Tuning a minibinder against a Bacillota ferredoxin-domain protein

A methionine on one of the target's helices, with another a turn away, is the landmark of this site on a (2Fe-2S) ferredoxin domain-containing protein from a Bacillota bacterium. A second helix bearing several arginines and some loops also contribute. Every structure here is computed, and each verdict on binding comes from assessing those models, with nothing measured.

Target: MMMTVAQLNSIRDRVRKELLIREPHNRLVVGVGTVGIAAGAREIMAAAMEVVNTLGLDMVVVGEDLSVPAEQMPVVRFIGADGEEITFTSVTASKIREIVKDLADKVGTAENA

Starting binder: SFIEREMIRLNRKLRAAIKSLSLEQFEDVLEEFEELEEKASGLNRLKILGYIDFIADMIEEVLKRQ

In silico complex, binder last:
Amino acid sequence: MMMTVAQLNSIRDRVRKELLIREPHNRLVVGVGTVGIAAGAREIMAAAMEVVNTLGLDMVVVGEDLSVPAEQMPVVRFIGADGEEITFTSVTASKIREIVKDLADKVGTAENA
Amino acid sequence: SFIEREMIRLNRKLRAAIKSLSLEQFEDVLEEFEELEEKASGLNRLKILGYIDFIADMIEEVLKRQ
């Protein structure tokens, strides 16, 4: 399938609207601006999503352009459903897996009562 | 669950696409996530939407480099 920029924008608009109208939920935000990408943020995001899904965590991984100093990237920010924020800087592939596992205690699993 | 196992499988395909920066691989995995979204509900659907958004960003990035 060949994708155009217009088709990509339509997809992203739909997804962003659906994510915005959802009830508050736990989010793990990965900084995917140009500097974050250069620092490896895309691999960090894919690894985070994998661990979250493997453990069945009640948390959604999303990408945003986070405004932080370049020396702090890759940056990852946890935003809890209760509004708690925790920022992690200089995140590596091994560090992101540990961060997600540590957050498991805070978020729980989607299948637990 | 089927949805959760498929998300893991597709995540691995996505990681391969990231390493290759292949437009075709991103488009293939995007299509598979969109098909999976139609079958998913609740939290799993939100997670799939996150994947779709990420892949759309990757496709745009690859197109800019061409």

The binder has 66 residues in three helices, and helix 3 makes most of the contacts. Each step mutates the reference, meaning the best design so far, and is compared with it.

Step 1. The binder gets lysine in place of Glu4, which has no steady contact, and glutamine in place of Lys47, which hydrogen-bonds to the target's Leu57 backbone. The pair is expected to help greatly and becomes the reference. Lys4 hydrogen-bonds to the target's Asn53, while Gln47 reaches the backbone of both Leu57 and Met59. These added bonds may explain the gain, though neither mutation is tested alone.

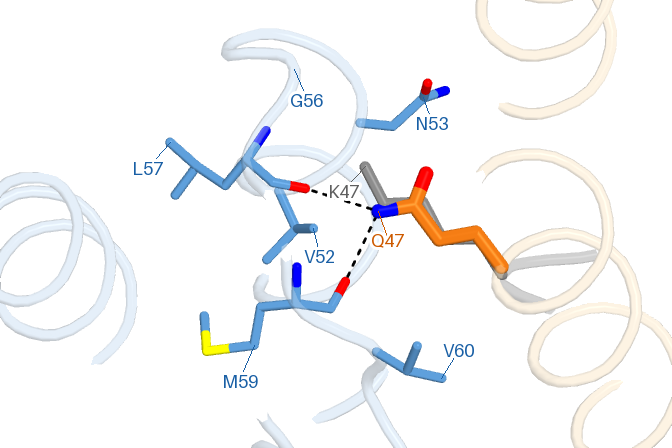
Glutamine (orange) in place of Lys47 (gray), near the target's Leu57, Met59 and Val60 (blue). Here and below, any dashes link polar atoms that lie close in one sampled model; only those that persist from model to model count as bonds in the text.

Step 2. Methionine goes in place of Leu30, arginine in place of Tyr51 and tryptophan in place of Phe54. The leucine rests on the target's Met3, and both rings lie against the landmark Met49, with Tyr51 also bonding to Asn53. This is expected to hurt badly, and no reliable complex emerges. A charge and a bulkier ring may fit poorly on the methionine patch.

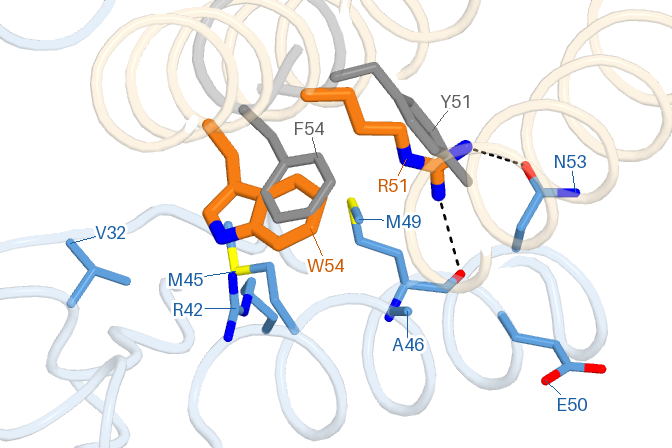
Arginine in place of Tyr51 and tryptophan in place of Phe54, around the target's Met45, Met49 and Asn53.

Step 3. Next come alanine in place of Glu27, proline in place of Glu37 and histidine in place of Arg45. The originals bond to the target's Met3 backbone, Arg14 and Glu18, respectively. The set is expected to hurt a great deal. His45 hydrogen-bonds to the target's Glu18 and Arg22, but Ala27 and Pro37 make no lasting contact, and proline probably disturbs helix 2.

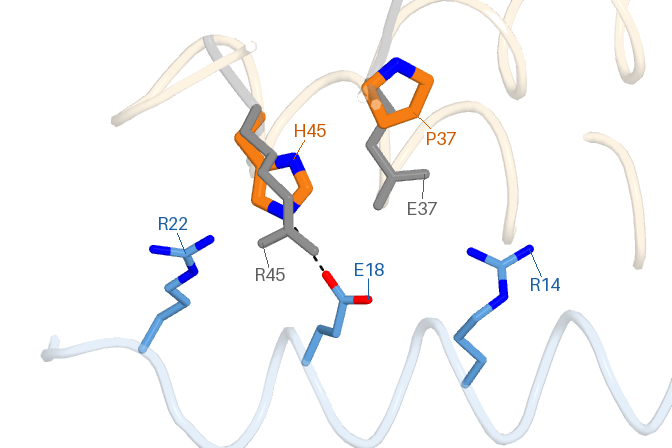
Proline in place of Glu37 and histidine in place of Arg45, by the target's Arg14, Glu18 and Arg22.

Step 4. This variant has methionine in place of Arg15, tryptophan in place of Glu37 and glutamine in place of Ile59. The first two originals form salt bridges with the target's Glu50 and Arg14, and Ile59 touches its Leu8. The mutations are expected to hurt. Met15 settles on the target's Ala46, Trp37 grazes Glu18, and Gln59 stays on Leu8. Losing both bridges is a plausible cost.

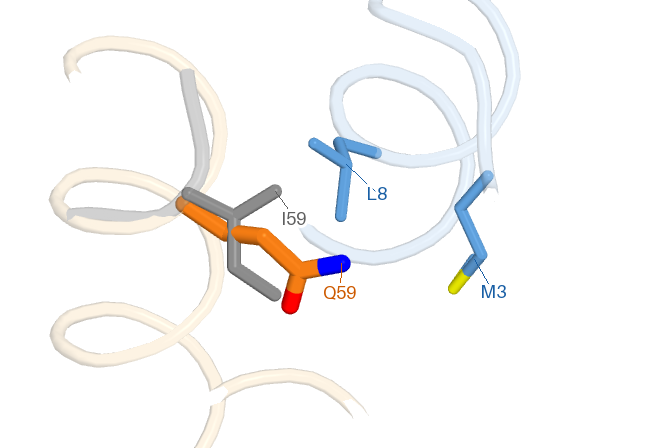
Glutamine in place of Ile59, beside the target's Met3 and Leu8.

Step 5. Methionine is tried in place of Ile8, which brushes the target's Asn53, with glutamate in place of Asp57, which pairs with its Arg12 and Arg16. Together they are expected to hurt. Met8 remains marginal, and Glu57 keeps the target's Arg12 and touches Val32 but loses Arg16. The longer acid may position its charge less well.

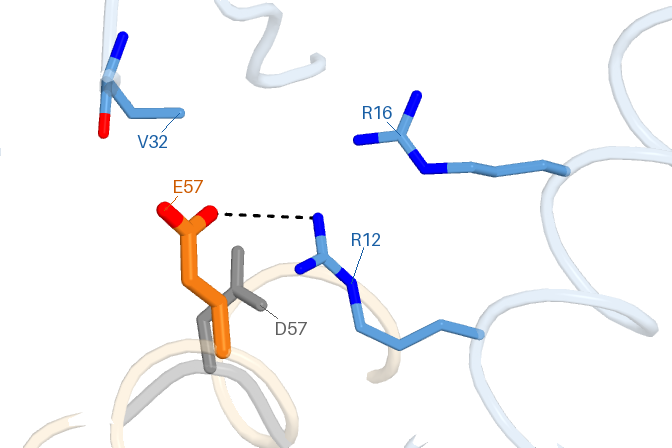
Glutamate in place of Asp57, with the target's Arg12, Arg16 and Val32.

Step 6. Helix 1 takes isoleucine in place of Lys4, a hydrogen-bond partner of the target's Asn53, and alanine in place of Leu14, which only skims its Met49. Expect this to hurt predicted binding sharply. Ile4 cannot form that bond and Ala14 has no steady contact. The smaller alanine might also loosen the binder's own packing.

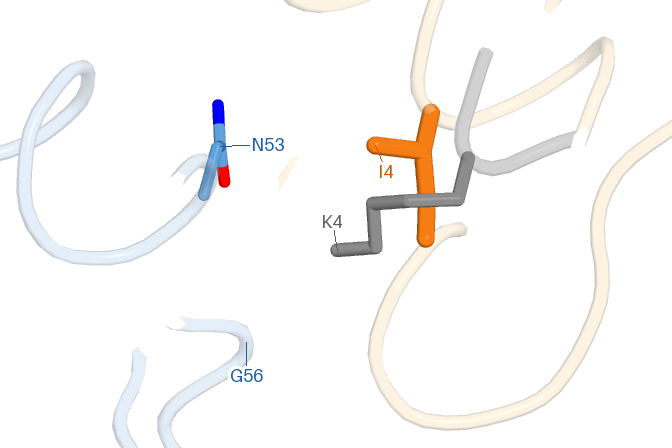
Isoleucine in place of Lys4, near the target's Asn53 and Gly56.

Step 7. Helix 3 receives aspartate in place of Leu43, lysine in place of Leu46 and aspartate in place of Gln47. Leu43 touches the target's Asp58 and Ala110, Leu46 its Leu19, Arg22 and Val60, and Gln47 its loop backbone. The trio is expected to hurt severely, leaving no trustworthy binding mode. Burying charges against this partly hydrophobic surface is probably costly.

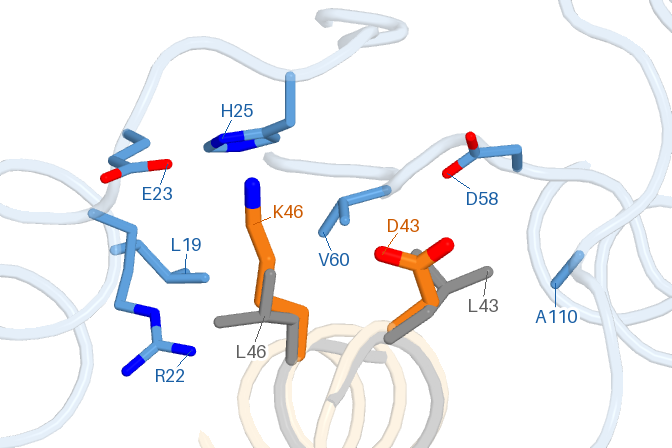
Aspartate in place of Leu43 and lysine in place of Leu46, overlaid on the reference pose by the target's Leu19, Asp58 and Val60.

Step 8. Leu43 stays, with just lysine in place of Leu46 and aspartate in place of Gln47, the residues facing the target's Leu19, Val60 and loop backbone. These two are also expected to hurt severely. The model again cannot place the binder with confidence, so the collapse does not require Asp43.

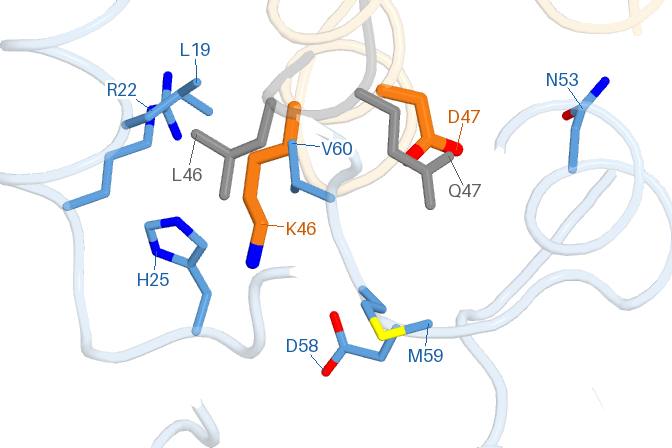
Lysine in place of Leu46 and aspartate in place of Gln47, near the target's Leu19, Met59 and Val60.

Step 9. Here we have aspartate in place of Asn11, methionine in place of Gln47 and isoleucine in place of Leu63. Asn11 touches the target's Glu50, Gln47 bonds to its Leu57 and Met59, and Leu63 grazes its Met3 and Leu8. The combination is expected to help, and all three carry forward. Met47 trades the hydrogen bonds for packing on the target's Val52, Ile63 stays marginal, and Asp11 sits near the like-charged Glu50. These contacts do not clearly explain the gain.

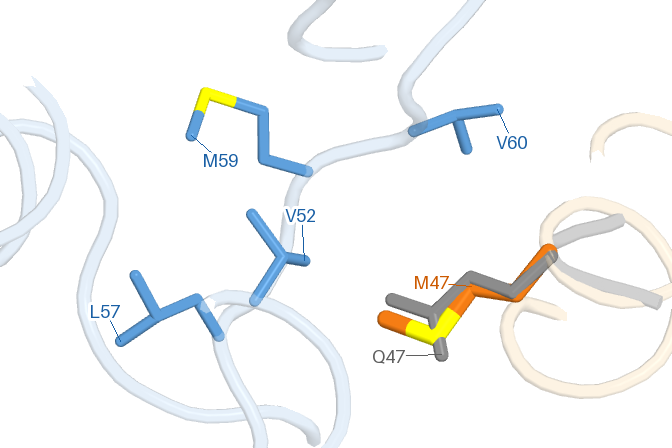
Methionine in place of Gln47, among the target's Val52, Leu57 and Met59.

Step 10. The mutations are isoleucine in place of Leu49, serine in place of Asp53 and arginine in place of Met58. Leu49 covers the target's Val15 and Leu19, Asp53 pairs with Arg16, and Met58 leans on Arg42. They are expected to hurt considerably. Ile49 shifts from the target's Leu19 to Glu18, Ser53 loses the salt bridge, and Arg58 meets a like charge in Arg42. Poorer electrostatics is a likely contributor.

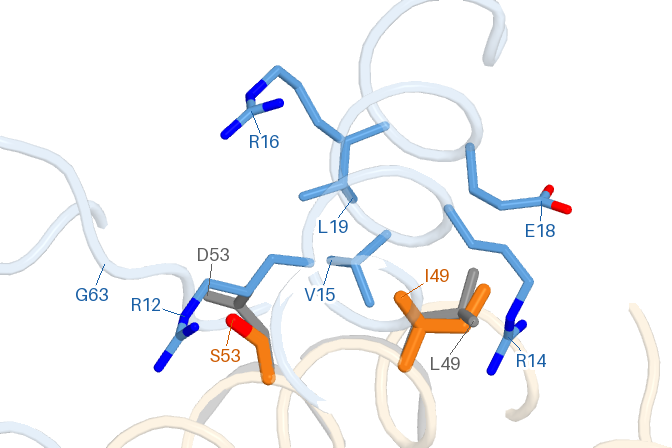
Isoleucine in place of Leu49 and serine in place of Asp53, along the target's Val15, Arg16 and Leu19.

Step 11. Tryptophan in place of Glu37, the partner of the target's Arg14, now comes with glutamate in place of Met58, which lies on its Arg42. On balance this is expected to hurt. Glu58 gains a salt bridge to that Arg42, but Trp37 merely brushes the target's Glu18. The new bridge apparently does not make up for what is lost.

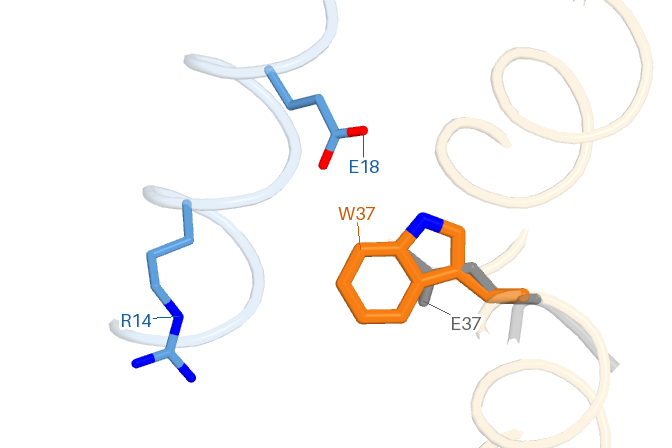
Tryptophan in place of Glu37, facing the target's Arg14 and Glu18.

Step 12. Three small polar or amide side chains enter: glutamine in place of Leu30, threonine in place of Ile52 and serine in place of Asp57. The originals contact the target's Met3, Val15 and Arg12, respectively. The swap is expected to hurt heavily, and no dependable pose results. Removing two hydrophobic contacts and a salt bridge at once may simply be too much.

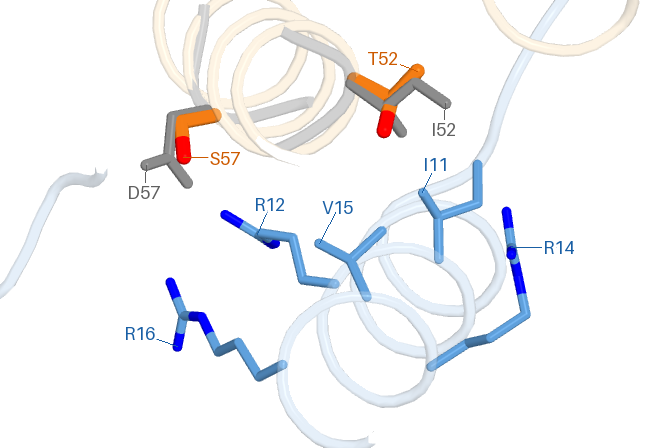
Threonine in place of Ile52 and serine in place of Asp57, superposed on the reference pose near the target's Arg12 and Val15.

Step 13. Arginine goes in place of Leu14, at the fringe of the target's Met49, and aspartate in place of both Glu27 and Glu37, which bond to its Met3 backbone and Arg14. This is expected to hurt markedly. The binder's new Arg14 hydrogen-bonds to the target's Ala46 backbone, but neither aspartate keeps the old bond. Both acids seem too short.

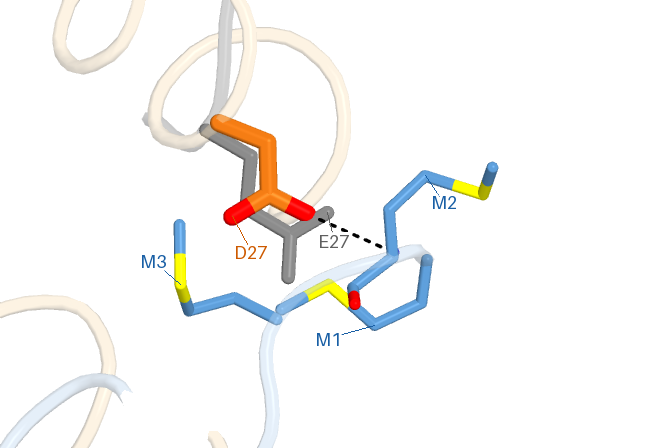
Aspartate in place of Glu27, beside the target's Met1, Met2 and Met3.

Step 14. The binder takes leucine in place of Glu34, threonine in place of Asp53 and tyrosine in place of Ile63. Glu34 and Ile63 make only glancing contacts, whereas Asp53 pairs with the target's Arg16. The result is expected to hurt substantially. Tyr63 packs against the target's Met2 and Leu8 and bonds to the Met3 backbone, while Leu34 stays marginal. Thr53 drops the Arg16 bridge, a suspect shared with step 10.

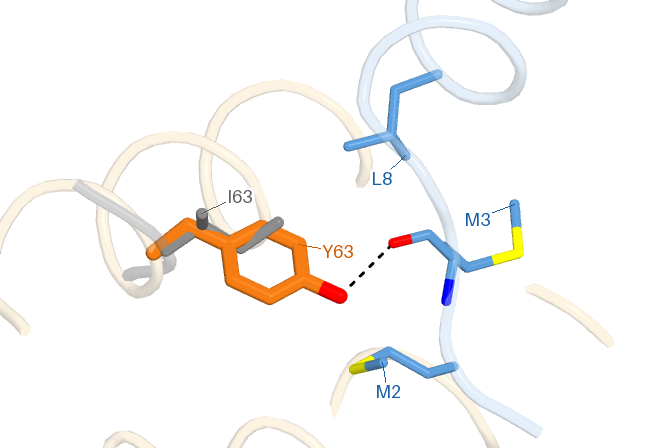
Tyrosine in place of Ile63, with the target's Met2, Met3 and Leu8.

Step 15. Methionine appears in place of Leu43 and of Ile63, with glutamine in place of Met47. Leu43 touches the target's Asp58 and Ala110, Ile63 skims its Met3 and Leu8, and Met47 rests on its Val52. These mutations are expected to help and form the new reference. Met43 adds the target's Met59 and Val60, Met63 reaches Thr4, and Gln47 regains both backbone bonds. Wider coverage of the loop may be the reason.

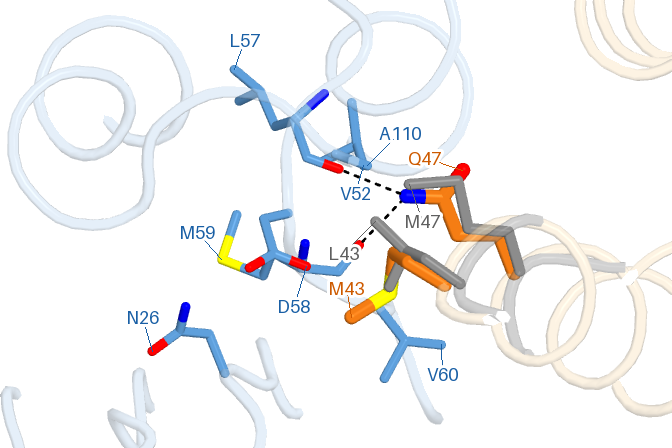
Methionine in place of Leu43 and glutamine in place of Met47, along the target's Leu57, Asp58, Met59 and Val60.

Step 16. Glutamate goes in place of Lys4 and of Leu46, and lysine in place of Gln47. Lys4 bonds to the target's Asn53, Leu46 nestles against Leu19, His25 and Val60, and Gln47 holds the loop backbone. The set is expected to hurt badly, with no credible complex. The starting binder docks with Glu4 and Lys47, so Glu46 is the leading suspect.

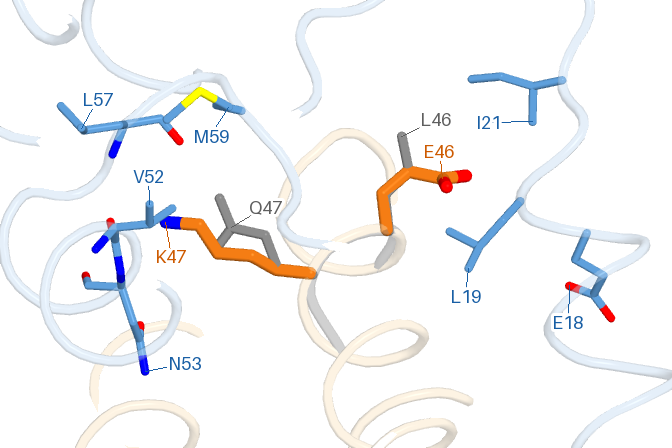
Glutamate in place of Leu46 and lysine in place of Gln47, laid over the reference pose near the target's Leu19, Leu57 and Met59.

Step 17. Lysine in place of Leu46 is joined by glutamate in place of Gln47 and alanine in place of Leu49. Both leucines touch the target's Leu19, and Gln47 bonds to its loop. All told, this is expected to hurt greatly. Docking is unresolved, as in every variant with a charge at binder position 46, although position 47 always changes too.

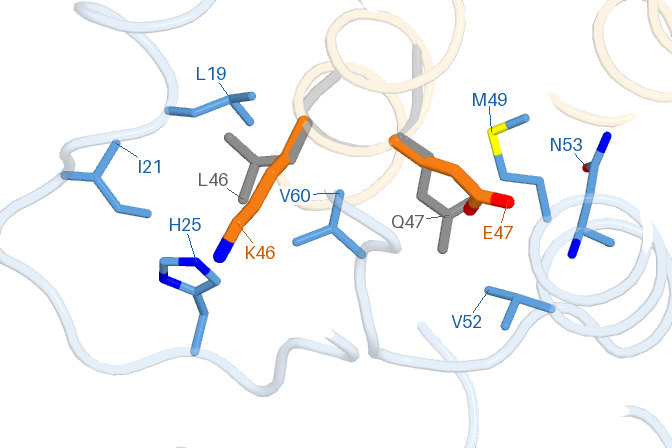
Lysine in place of Leu46 and glutamate in place of Gln47, overlaid on the reference pose by the target's Leu19, His25 and Val60.

Step 18. Asparagine is put in place of Glu27, which bonds to the target's Met3 backbone, and leucine in place of Met43, which spans its Asp58 to Val60 and Ala110. The two are expected to hurt. Asn27 loses the bond, Leu43 retains only the target's Asp58 and Val60, and Gln47 switches to the Val61 backbone. Shorter reach at either position could be responsible.

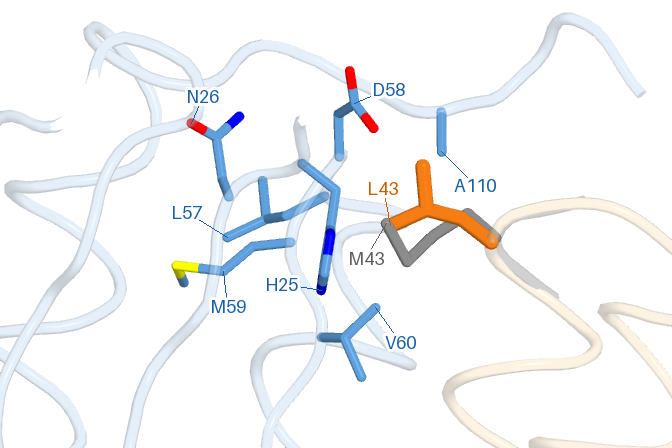
Leucine in place of Met43, near the target's Asp58, Met59, Val60 and Ala110.

The best design comes from step 15. It differs from the start by Lys4, Asp11, Met43, Gln47 and Met63, has a confidently modelled interface, and is predicted to bind far better.

Final binder: SFIKREMIRLDRKLRAAIKSLSLEQFEDVLEEFEELEEKASGMNRLQILGYIDFIADMIEEVMKRQ

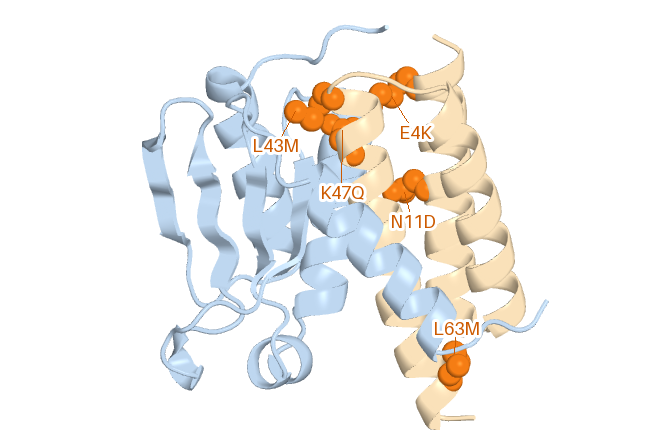
The final complex, with the target pale blue, the binder pale orange and side chains that differ from the start as orange spheres.

What does this target want? Since mutations always come in groups, each preference is an inference. The predictions favor hydrophobic side chains along helix 3: Leu46, Leu49 and Ile52 over the target's Val15, Leu19 and Val60, and Tyr51 and Phe54 on its Met49 patch. Against the target's Leu57 to Val60 stretch, they favor methionine at binder position 43 and an uncharged glutamine or methionine at 47.

Around that core, they favor Asp53, Asp57 and full-length Glu37 facing the target's Arg16, Arg12 and Arg14, respectively. Lys4 suits the target's Asn53, and Glu27 and Leu30 suit its Met3. The models argue against a charge at binder position 46, acids at 47, shortening the helix 2 glutamates, and giving up the salt bridges to the target's arginine-rich helix for new contacts elsewhere.